The target is an Apple domain-containing protein from Penicillium brevicompactum.

Target sequence: MPSIYASVFLATALALSGAQASSECYQSVHNSTMGFFSGAAFSFSYEVQTAADCLNWCGSLEKCQAWLYVGTECDLYRTAPLSVAEIPGFTLGACV

Starting nanobody, numbered sequentially along the chain: QVQLQESGGGLVQTGGSLRLSCKASGRTFILYPFAWSRQAPGKQREFVASIRWDSGSAYYSGSVKGRFTVSRDNAKETVYLQMNDLKPEDSAVYYCAAGRPGYPPDRIDYYAYWGRGTQVTVSS

Predicted structure:
Amino acid sequence: MPSIYASVFLATALALSGAQASSECYQSVHNSTMGFFSGAAFSFSYEVQTAADCLNWCGSLEKCQAWLYVGTECDLYRTAPLSVAEIPGFTLGACV
Amino acid sequence: QVQLQESGGGLVQTGGSLRLSCKASGRTFILYPFAWSRQAPGKQREFVASIRWDSGSAYYSGSVKGRFTVSRDNAKETVYLQMNDLKPEDSAVYYCAAGRPGYPPDRIDYYAYWGRGTQVTVSS
């Protein structure tokens, strides 16, 4: 009994680590949260109507790992944020 | 509320340099994009330069690009405008402004807080 369960658990744990978690982190949405990044956004627009549109834009780009949305501004980042803060009006898509 | 105080203006010869400072007080400095604008007598106030809160992205009007540099020091809560190769047409009152995040940086009507201005005069 433990061998089958342990094998499935190990495969699941490997699937949750490393590159897969990094590539899907843009889907982790944090309301009222600002992220602070080590560098500037590689792309941004002031004409993005919703946070969902910002998320989808990030998801369309292989190099986008995180996004920040406020007002109608969407900023796309190649890296995870270094730190976060609870700030009204910001929406962050990232693993934190 | 953000209060803004410009300094560093003055009289300078053509080809000279000045550095303007804008000290911000009040709300959290790092949340604001900042801009410089200017207004010469008989003219409309015009956008000069802006800097995003992330400190990595700056935007310049075509008339100053390559001569002016905007920067910010978050620890000192201060924005700077380095003005090099000054020309008589740069003579104006220079204003510092703090915007709301999420709006285009060259639209001065989106900036909510304004300083009193500092005079820059460039003599021939």
């Amino acid at each position: 009994m433990p061998s089958i369960y342990a094998s499935v658990f190990l495969a699941t744990a490997l699937a949750l680590s490393g590159a897969q978690a990094s590539s899907e982190c843009y889907q982790s949405v944090h309301n009222s949260t600002m992220g602070f990044f080590s560098g500037a956004a590689f792309s941004f627009s002031y004409e993005v109507q919703t946070a969902a549109d910002c998320l989808n834009w990030c998801g369309s780009l292989e190099k986008c790992q995180a996004w920040l949305y406020v007002g109608t501004e969407c900023d796309l980042y190649r890296t995870a944020p270094l730190s976060v803060a609870e700030i009204p009006g910001f929406t962050l898509g990232a693993c934190v | 509320q953000v209060q803004l105080q410009e300094s560093g203006g003055g009289l300078v010869q053509t080809g000279g340099s000045l550095r303007l400072s804008c000290k911000a007080s009040g709300r959290t400095f790092i949340l604001y994009p900042f801009a410089w604008s200017r207004q010469a007598p008989g003219k409309q106030r015009e956008f000069v330069a802006s800097i995003r809160w992330d400190s990595g992205s700056a935007y310049y009007s075509g008339s100053v690009k390559g001569r002016f540099t905007v920067s910010r020091d978050n620890a000192k809560e201060t924005v700077y405008l380095q003005m090099n190769d000054l020309k008589p047409e740069d003579s104006a009152v220079y204003y510092c402004a703090a915007g709301r995040p999420g709006y285009p940086p060259d639209r001065i009507d989106y900036y909510a807080y304004w300083g009193r201005g500092t005079q820059v005069t460039v003599s021939s």

Every structure here, and every gain, loss or tie, is a computed estimate rather than a measurement.

The first step is P104R, replacing a CDR3 proline that rests against the target's Tyr46. The modelled interface is essentially unchanged, and the starting design stays. Arginine leans on the same ring, presumably through its hydrocarbon stem.

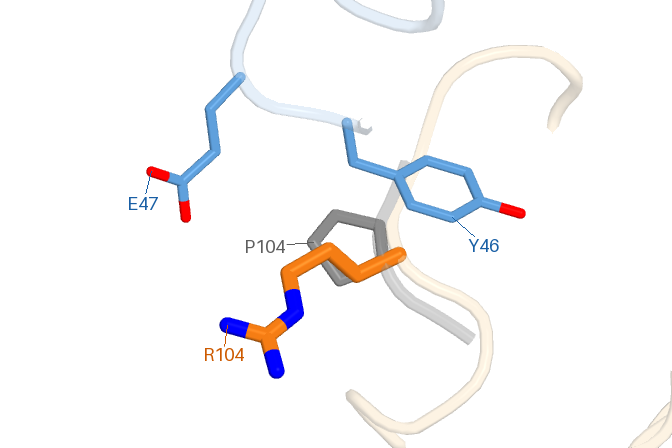
P104R near Tyr46 and Glu47, with the old side chain gray, the new one orange and target residues blue. Dashes in these pictures mark polar contacts in a single prediction; only those that persist from model to model count as bonds in the text.

Next comes R52S/W53F/G56T/G102E. In CDR2, Arg52 forms salt bridges with the target's Glu73 and Asp75 and a hydrogen bond to Tyr46, Trp53 lies against Met34, Val70, Glu73 and Phe90, and Gly56 grazes Ala40. In CDR3, the Gly102 backbone hydrogen-bonds to Glu73. The calculation disfavors the variant and finds no reliable pose. Removing a positive charge and adding a negative one beside an acidic patch is a likely cause.

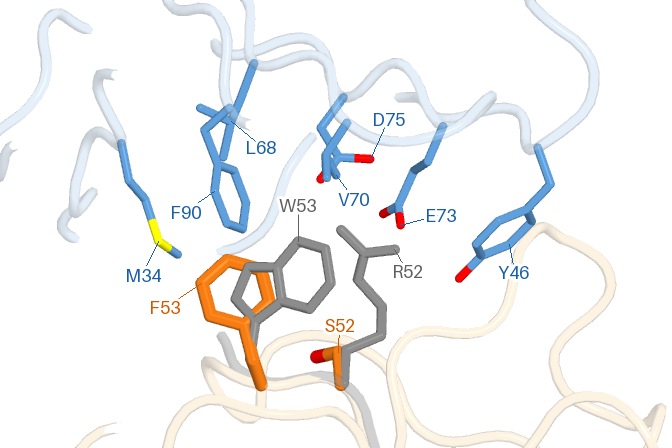
W53F and R52S overlaid on the earlier pose, near target Tyr46, Glu73, Asp75 and Phe90.

L31D/W53F/D54E/G102H revisits Trp53 and Gly102. It also replaces Leu31 in CDR1, which sits on the target's Ile87 and Phe90, and Asp54, which brushes Ala40, Ala41 and Tyr77. The modelled interface deteriorates, leaving the placement uncertain. Aspartate seems a poor match for leucine's greasy neighbors, though any of the four replacements could contribute.

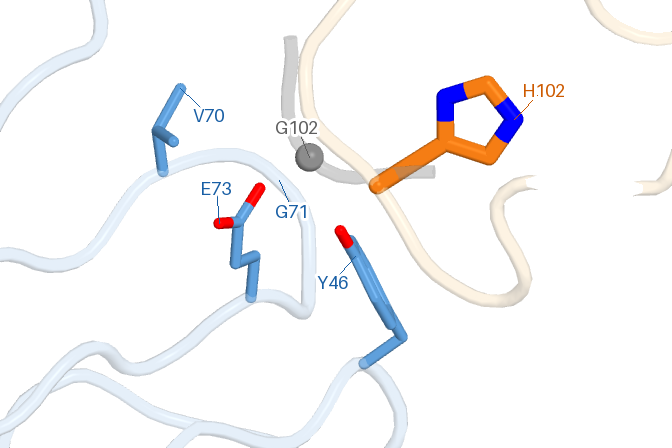
G102H overlaid on the earlier pose, near target Tyr46, Val70, Gly71 and Glu73.

R52I/W53Y/P105W changes the salt-bridging arginine, the tryptophan beside it and a second proline touching the target's Tyr46. This too is disfavored, with no convincing pose. Isoleucine cannot pair with acids, which may be part of the trouble.

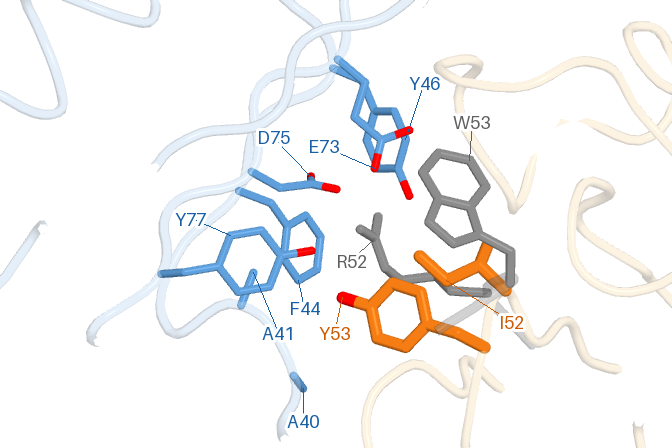
W53Y and R52I overlaid on the earlier pose, near target Tyr46, Glu73, Asp75 and Tyr77.

S57G removes a CDR2 side chain that only skims the target's Phe44. The modelled interface improves, making this the best design so far. Gly57 has no lasting contact, and Trp53 stops packing against the target's Glu73. The contacts do not explain the gain, though glycine may let the loop settle more comfortably.

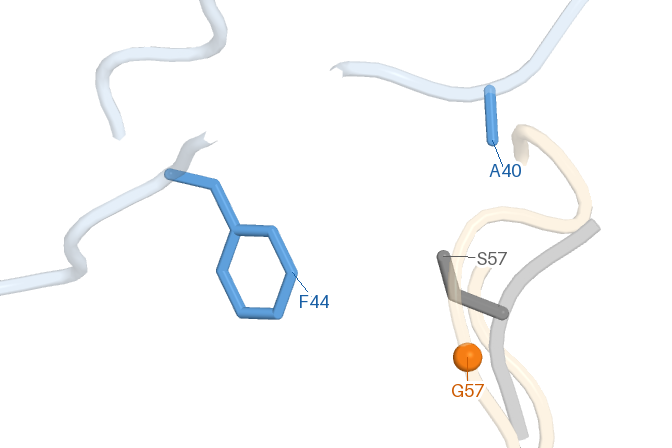
S57G near target Ala40 and Phe44.

With Gly57 in place, the next step is L31F/P101A/G102E. Leu31 touches the target's Met34, Ile87 and Phe90, Pro101 touches Val70 and Phe90, and Gly102 bonds to Glu73. The calculation strongly disfavors the combination and cannot place it reliably. Glutamate may be repelled by Glu73, while the other replacements reshape a hydrophobic contact.

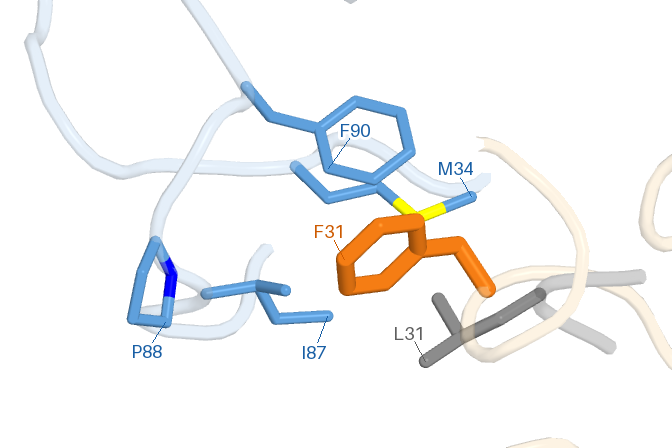
L31F near target Met34, Ile87, Pro88 and Phe90.

In R52Y/W53Y/S55L/P104W, the outgoing Arg52 holds its polar partners and lies against the target's Phe44. Trp53 meets Met34 and Leu68 and hydrogen-bonds to Glu73, Pro104 rests on Tyr46, and Ser55 has no regular partner. The modelled interface deteriorates sharply, and no dependable pose emerges. Added ring surface probably cannot make up for the salt bridges.

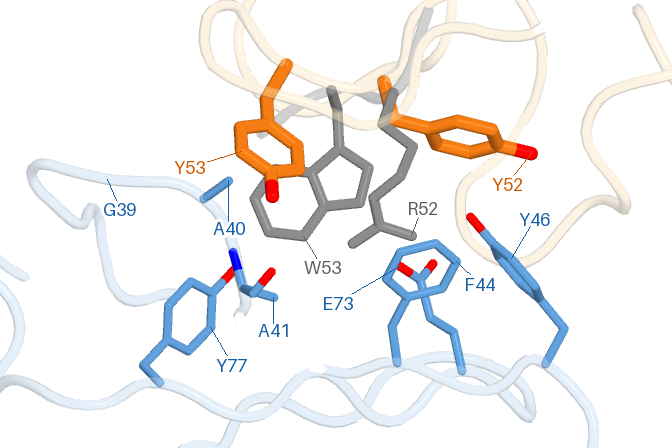
R52Y and W53Y overlaid on the earlier pose, near target Phe44, Tyr46, Glu73 and Tyr77.

I30F/D54E/Y59L/G102S alters Ile30, on the target's Phe36, and Tyr59, on Phe44, along with the Glu73-bonded Gly102. Asp54 here hydrogen-bonds to Tyr77 and the Ala41 backbone, close to the like-charged Asp75. The variant is heavily disfavored and lacks a trustworthy pose. Even serine might crowd Gly102's close backbone approach, but its effect is not isolated.

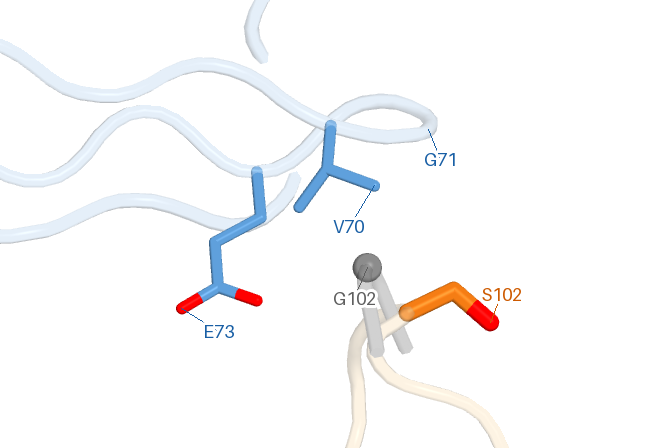
G102S overlaid on the earlier pose, near target Val70, Gly71 and Glu73.

W53F/D54T/P104R/I108L returns to Trp53, with its bond to the target's Glu73, Asp54 near Asp75, and Pro104 on Tyr46. Ile108 makes no consistent contact. The calculation favors this set, and all four replacements carry forward. Phe53 nestles against the target's Met34, Leu68, Val70, Glu73 and Phe90, while Thr54 and Arg104 touch only lightly. Gly102 gains a backbone-to-backbone hydrogen bond with Thr72. The smaller ring may let the loops seat better, although no single replacement can be credited.

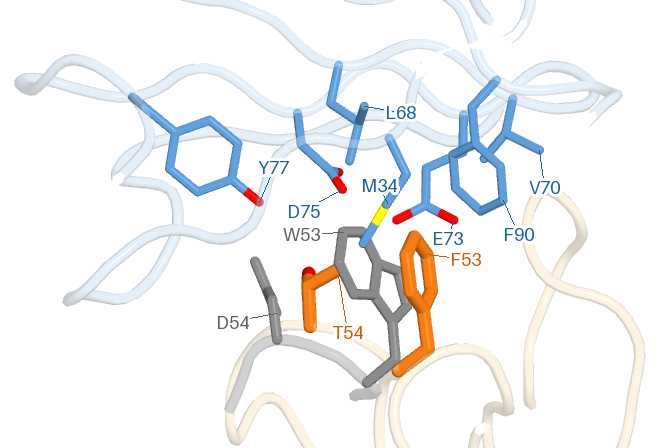
W53F and D54T near target Met34, Leu68, Val70, Glu73, Asp75 and Phe90.

F53Y/T54I/G102S/P105L then changes that nestled ring, its lightly touching neighbor, the glycine bonded to the target's Thr72 and Glu73, and the proline on Tyr46. The modelled interface deteriorates badly, with no settled pose. Extra bulk in both loops could be responsible.

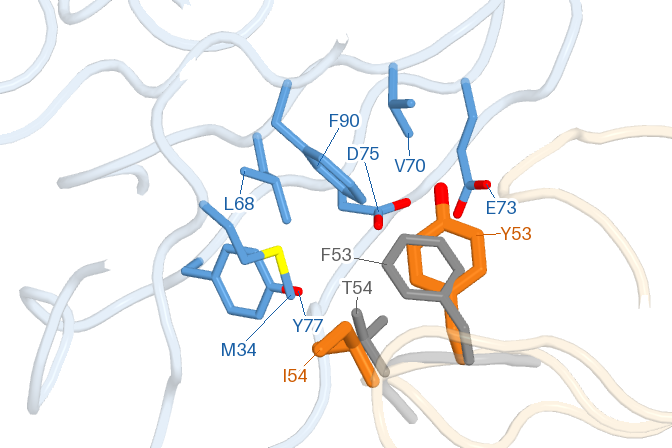
F53Y and T54I overlaid on the earlier pose, near target Met34, Leu68, Asp75 and Tyr77.

T28N/T54D/S55G involves residues that do little at the interface. Thr28 has no steady partner, Thr54 grazes the target's Met34, Leu68, Asp75 and Tyr77, and Ser55 grazes Ala40. The modelled interface improves greatly, giving a new best design so far. The restored Asp54 packs against the target's Ala40 and hydrogen-bonds to the Ala41 backbone. Phe53 trades Val70, Glu73 and Phe90 for Asp75, while Asn28 and Gly55 have no persistent contacts. Perhaps the neighboring glycine helps aspartate find a better position.

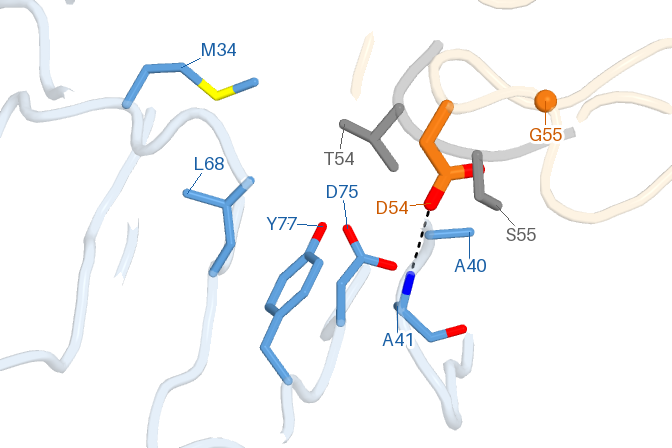
T54D and S55G near target Ala40, Ala41, Asp75 and Tyr77.

From there, F53Y/Y103G/R104K/P105F replaces Phe53 on the target's Asp75, Tyr103 on Gly71, and Arg104 and Pro105 on Tyr46. It is strongly disfavored. Tyr53 adds hydrogen bonds to the target's Asp75 and Tyr77, and Lys104 a salt bridge to Glu47, but Gly102 loses its bonds to the Thr72 and Glu73 backbone. That pairing seems to matter more than the new side-chain bonds.

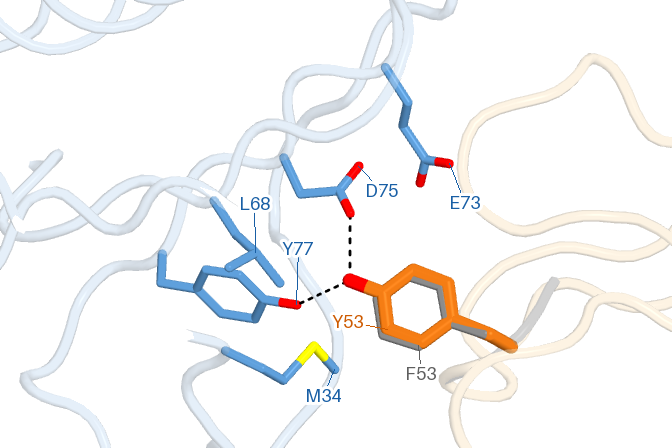
F53Y near target Met34, Leu68, Glu73, Asp75 and Tyr77.

I30G strips away the side chain lying on the target's Phe36. The modelled interface deteriorates markedly. Glycine makes no stable contact, and packing also disappears between Phe53 and the target's Asp75, and between Arg104 and Tyr46. This one hydrophobic contact appears to steady the whole nanobody.

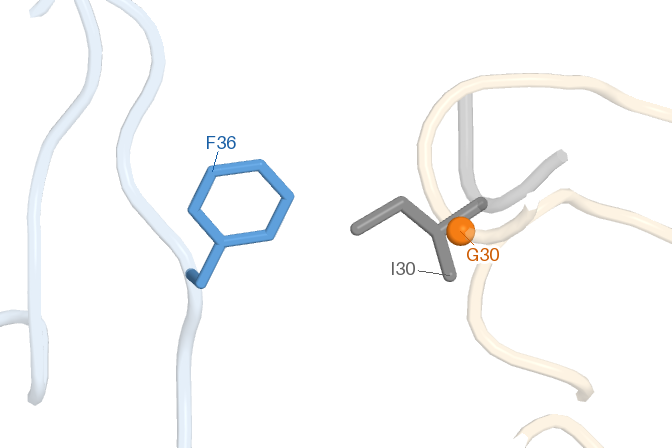
I30G beside target Phe36.

R104Y puts a ring where arginine leans on the target's Tyr46. The calculation comes out heavily against it and offers no credible pose. Since proline and arginine both fit, a broad, rigid ring may be the wrong shape here.

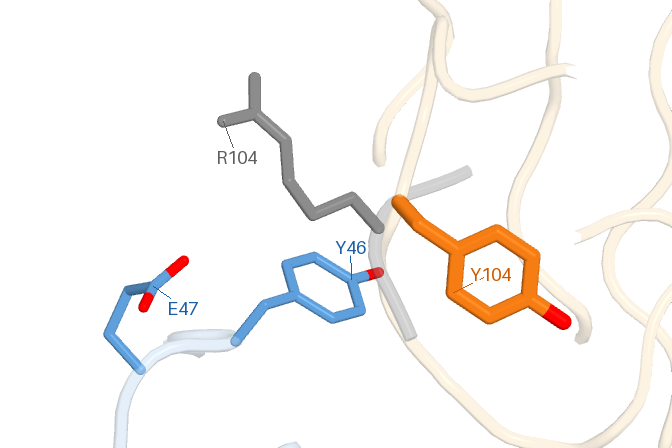
R104Y overlaid on the earlier pose, near target Tyr46 and Glu47.

R52K/Y59W/G102D changes the arginine paired with the target's Glu73 and Asp75, a tyrosine brushing Phe44 and Tyr46, and the glycine bonded to Thr72 and Glu73. The modelled interface deteriorates severely, and its pose is uncertain. Lysine keeps the charge but lacks arginine's forked bonding group, and aspartate may repel Glu73.

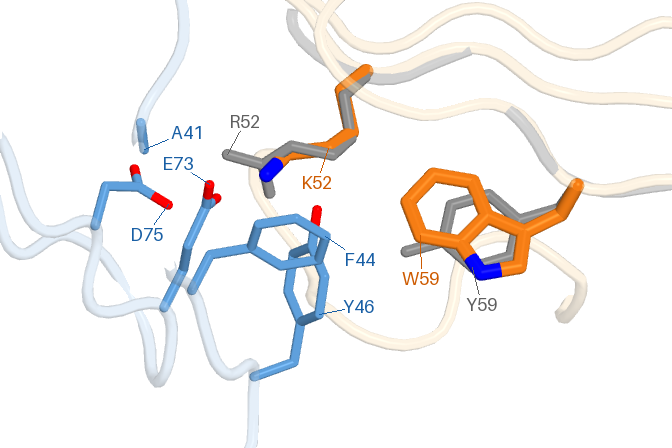
R52K and Y59W overlaid on the earlier pose, near target Phe44, Tyr46, Glu73 and Asp75.

Y103F/D106T/R107K takes the hydroxyl off the ring touching the target's Gly71 and replaces two residues without regular contacts. The calculation rates it about level, so the best design so far stands. Phe103 keeps the contact, suggesting the hydroxyl is dispensable. Arg104 gains a salt bridge to the target's Glu47, with no evident net benefit.

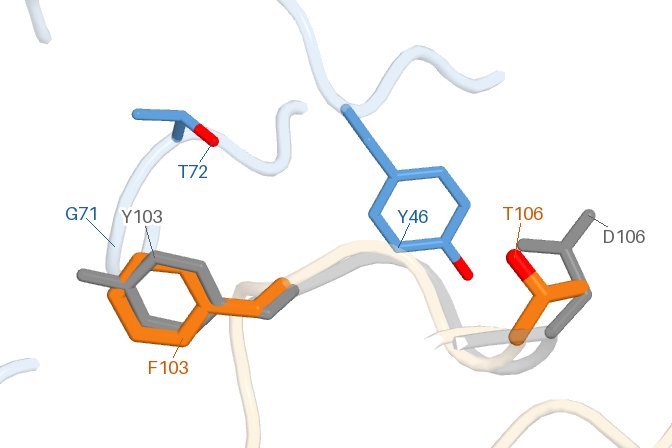
Y103F and D106T near target Tyr46, Gly71 and Thr72.

D54R reverses the charge of the residue set against the target's Ala40 and Ala41. It is disfavored by a wide margin. Arginine reaches the target's Met34, Tyr77 and the Gly35 backbone instead, and Phe53 shifts from Asp75 to Phe90. The long side chain probably pulls CDR2 out of its preferred seat, despite the new bonds.

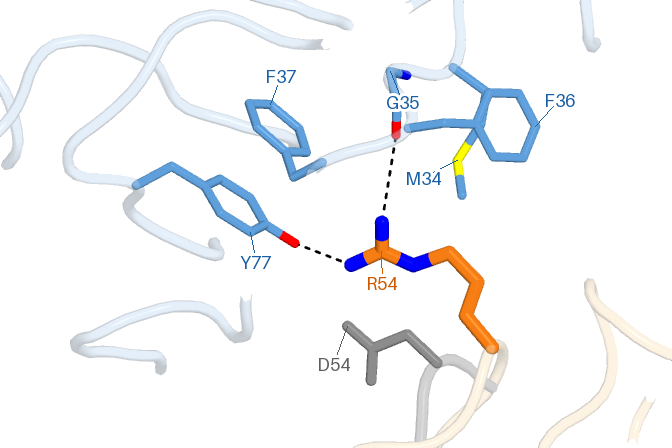
D54R near target Met34, Gly35, Phe36 and Tyr77, with the old binder overlaid on the new pose.

I30F/L31G/Y103F/R104L replaces Ile30 on the target's Phe36, Leu31 on Met34 and Ile87, Tyr103 on Gly71, and Arg104 on Tyr46. The modelled interface deteriorates steeply. Phe30 and Leu104 keep their partners, but Gly31 hardly reaches the target, Phe103 leaves Gly71, and Gly102 loses its bond to the Glu73 backbone. Losing leucine's hydrophobic bulk is a plausible contributor.

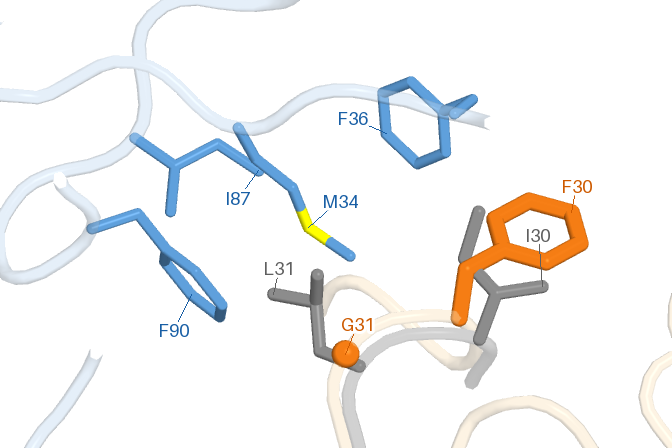
L31G and I30F near target Met34, Phe36, Ile87 and Phe90.

The best design overall carries T28N/W53F/S55G/S57G/P104R/I108L, with Asp54 back as it began. The calculation strongly favors it over the start and models its interface with confidence.

Final sequence: QVQLQESGGGLVQTGGSLRLSCKASGRNFILYPFAWSRQAPGKQREFVASIRFDGGGAYYSGSVKGRFTVSRDNAKETVYLQMNDLKPEDSAVYYCAAGRPGYRPDRLDYYAYWGRGTQVTVSS

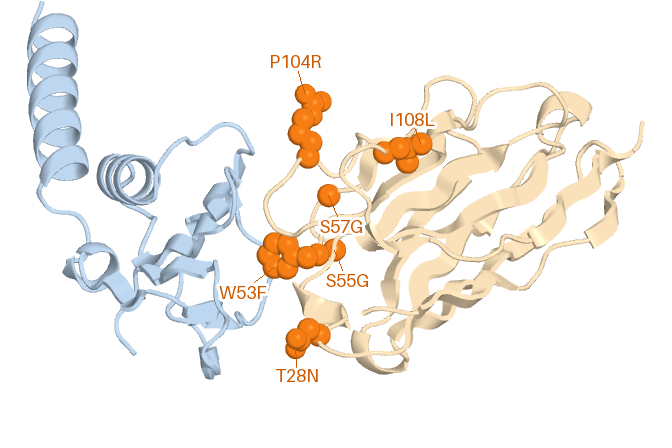
The final complex, with the target pale blue, the binder pale orange and side chains that differ from the start as orange spheres.

For this target, the predictions favor hydrophobic side chains at binder positions 30 and 31, covering the target's Phe36, Met34 and Ile87. In CDR2 they favor arginine at 52 for the target's Glu73, Asp75 and Tyr46, phenylalanine at 53, and a short aspartate at 54 against Ala40 and Ala41, with glycines at 55 and 57. In CDR3 they favor Gly102 pairing with the target's Thr72 and Glu73 backbone, an aromatic ring at 103 over Gly71, and arginine or proline at 104 beside Pro105, both on Tyr46.

The clearest things to avoid are glycine at 30, arginine at 54 and tyrosine at 104, each strongly disfavored alone. Every variant that replaces Arg52 or Gly102, or puts tyrosine at 53, is also disfavored, though always alongside other replacements. Extra hydrogen bonds and salt bridges do not reliably improve the modelled interface, especially when existing contacts are lost in exchange.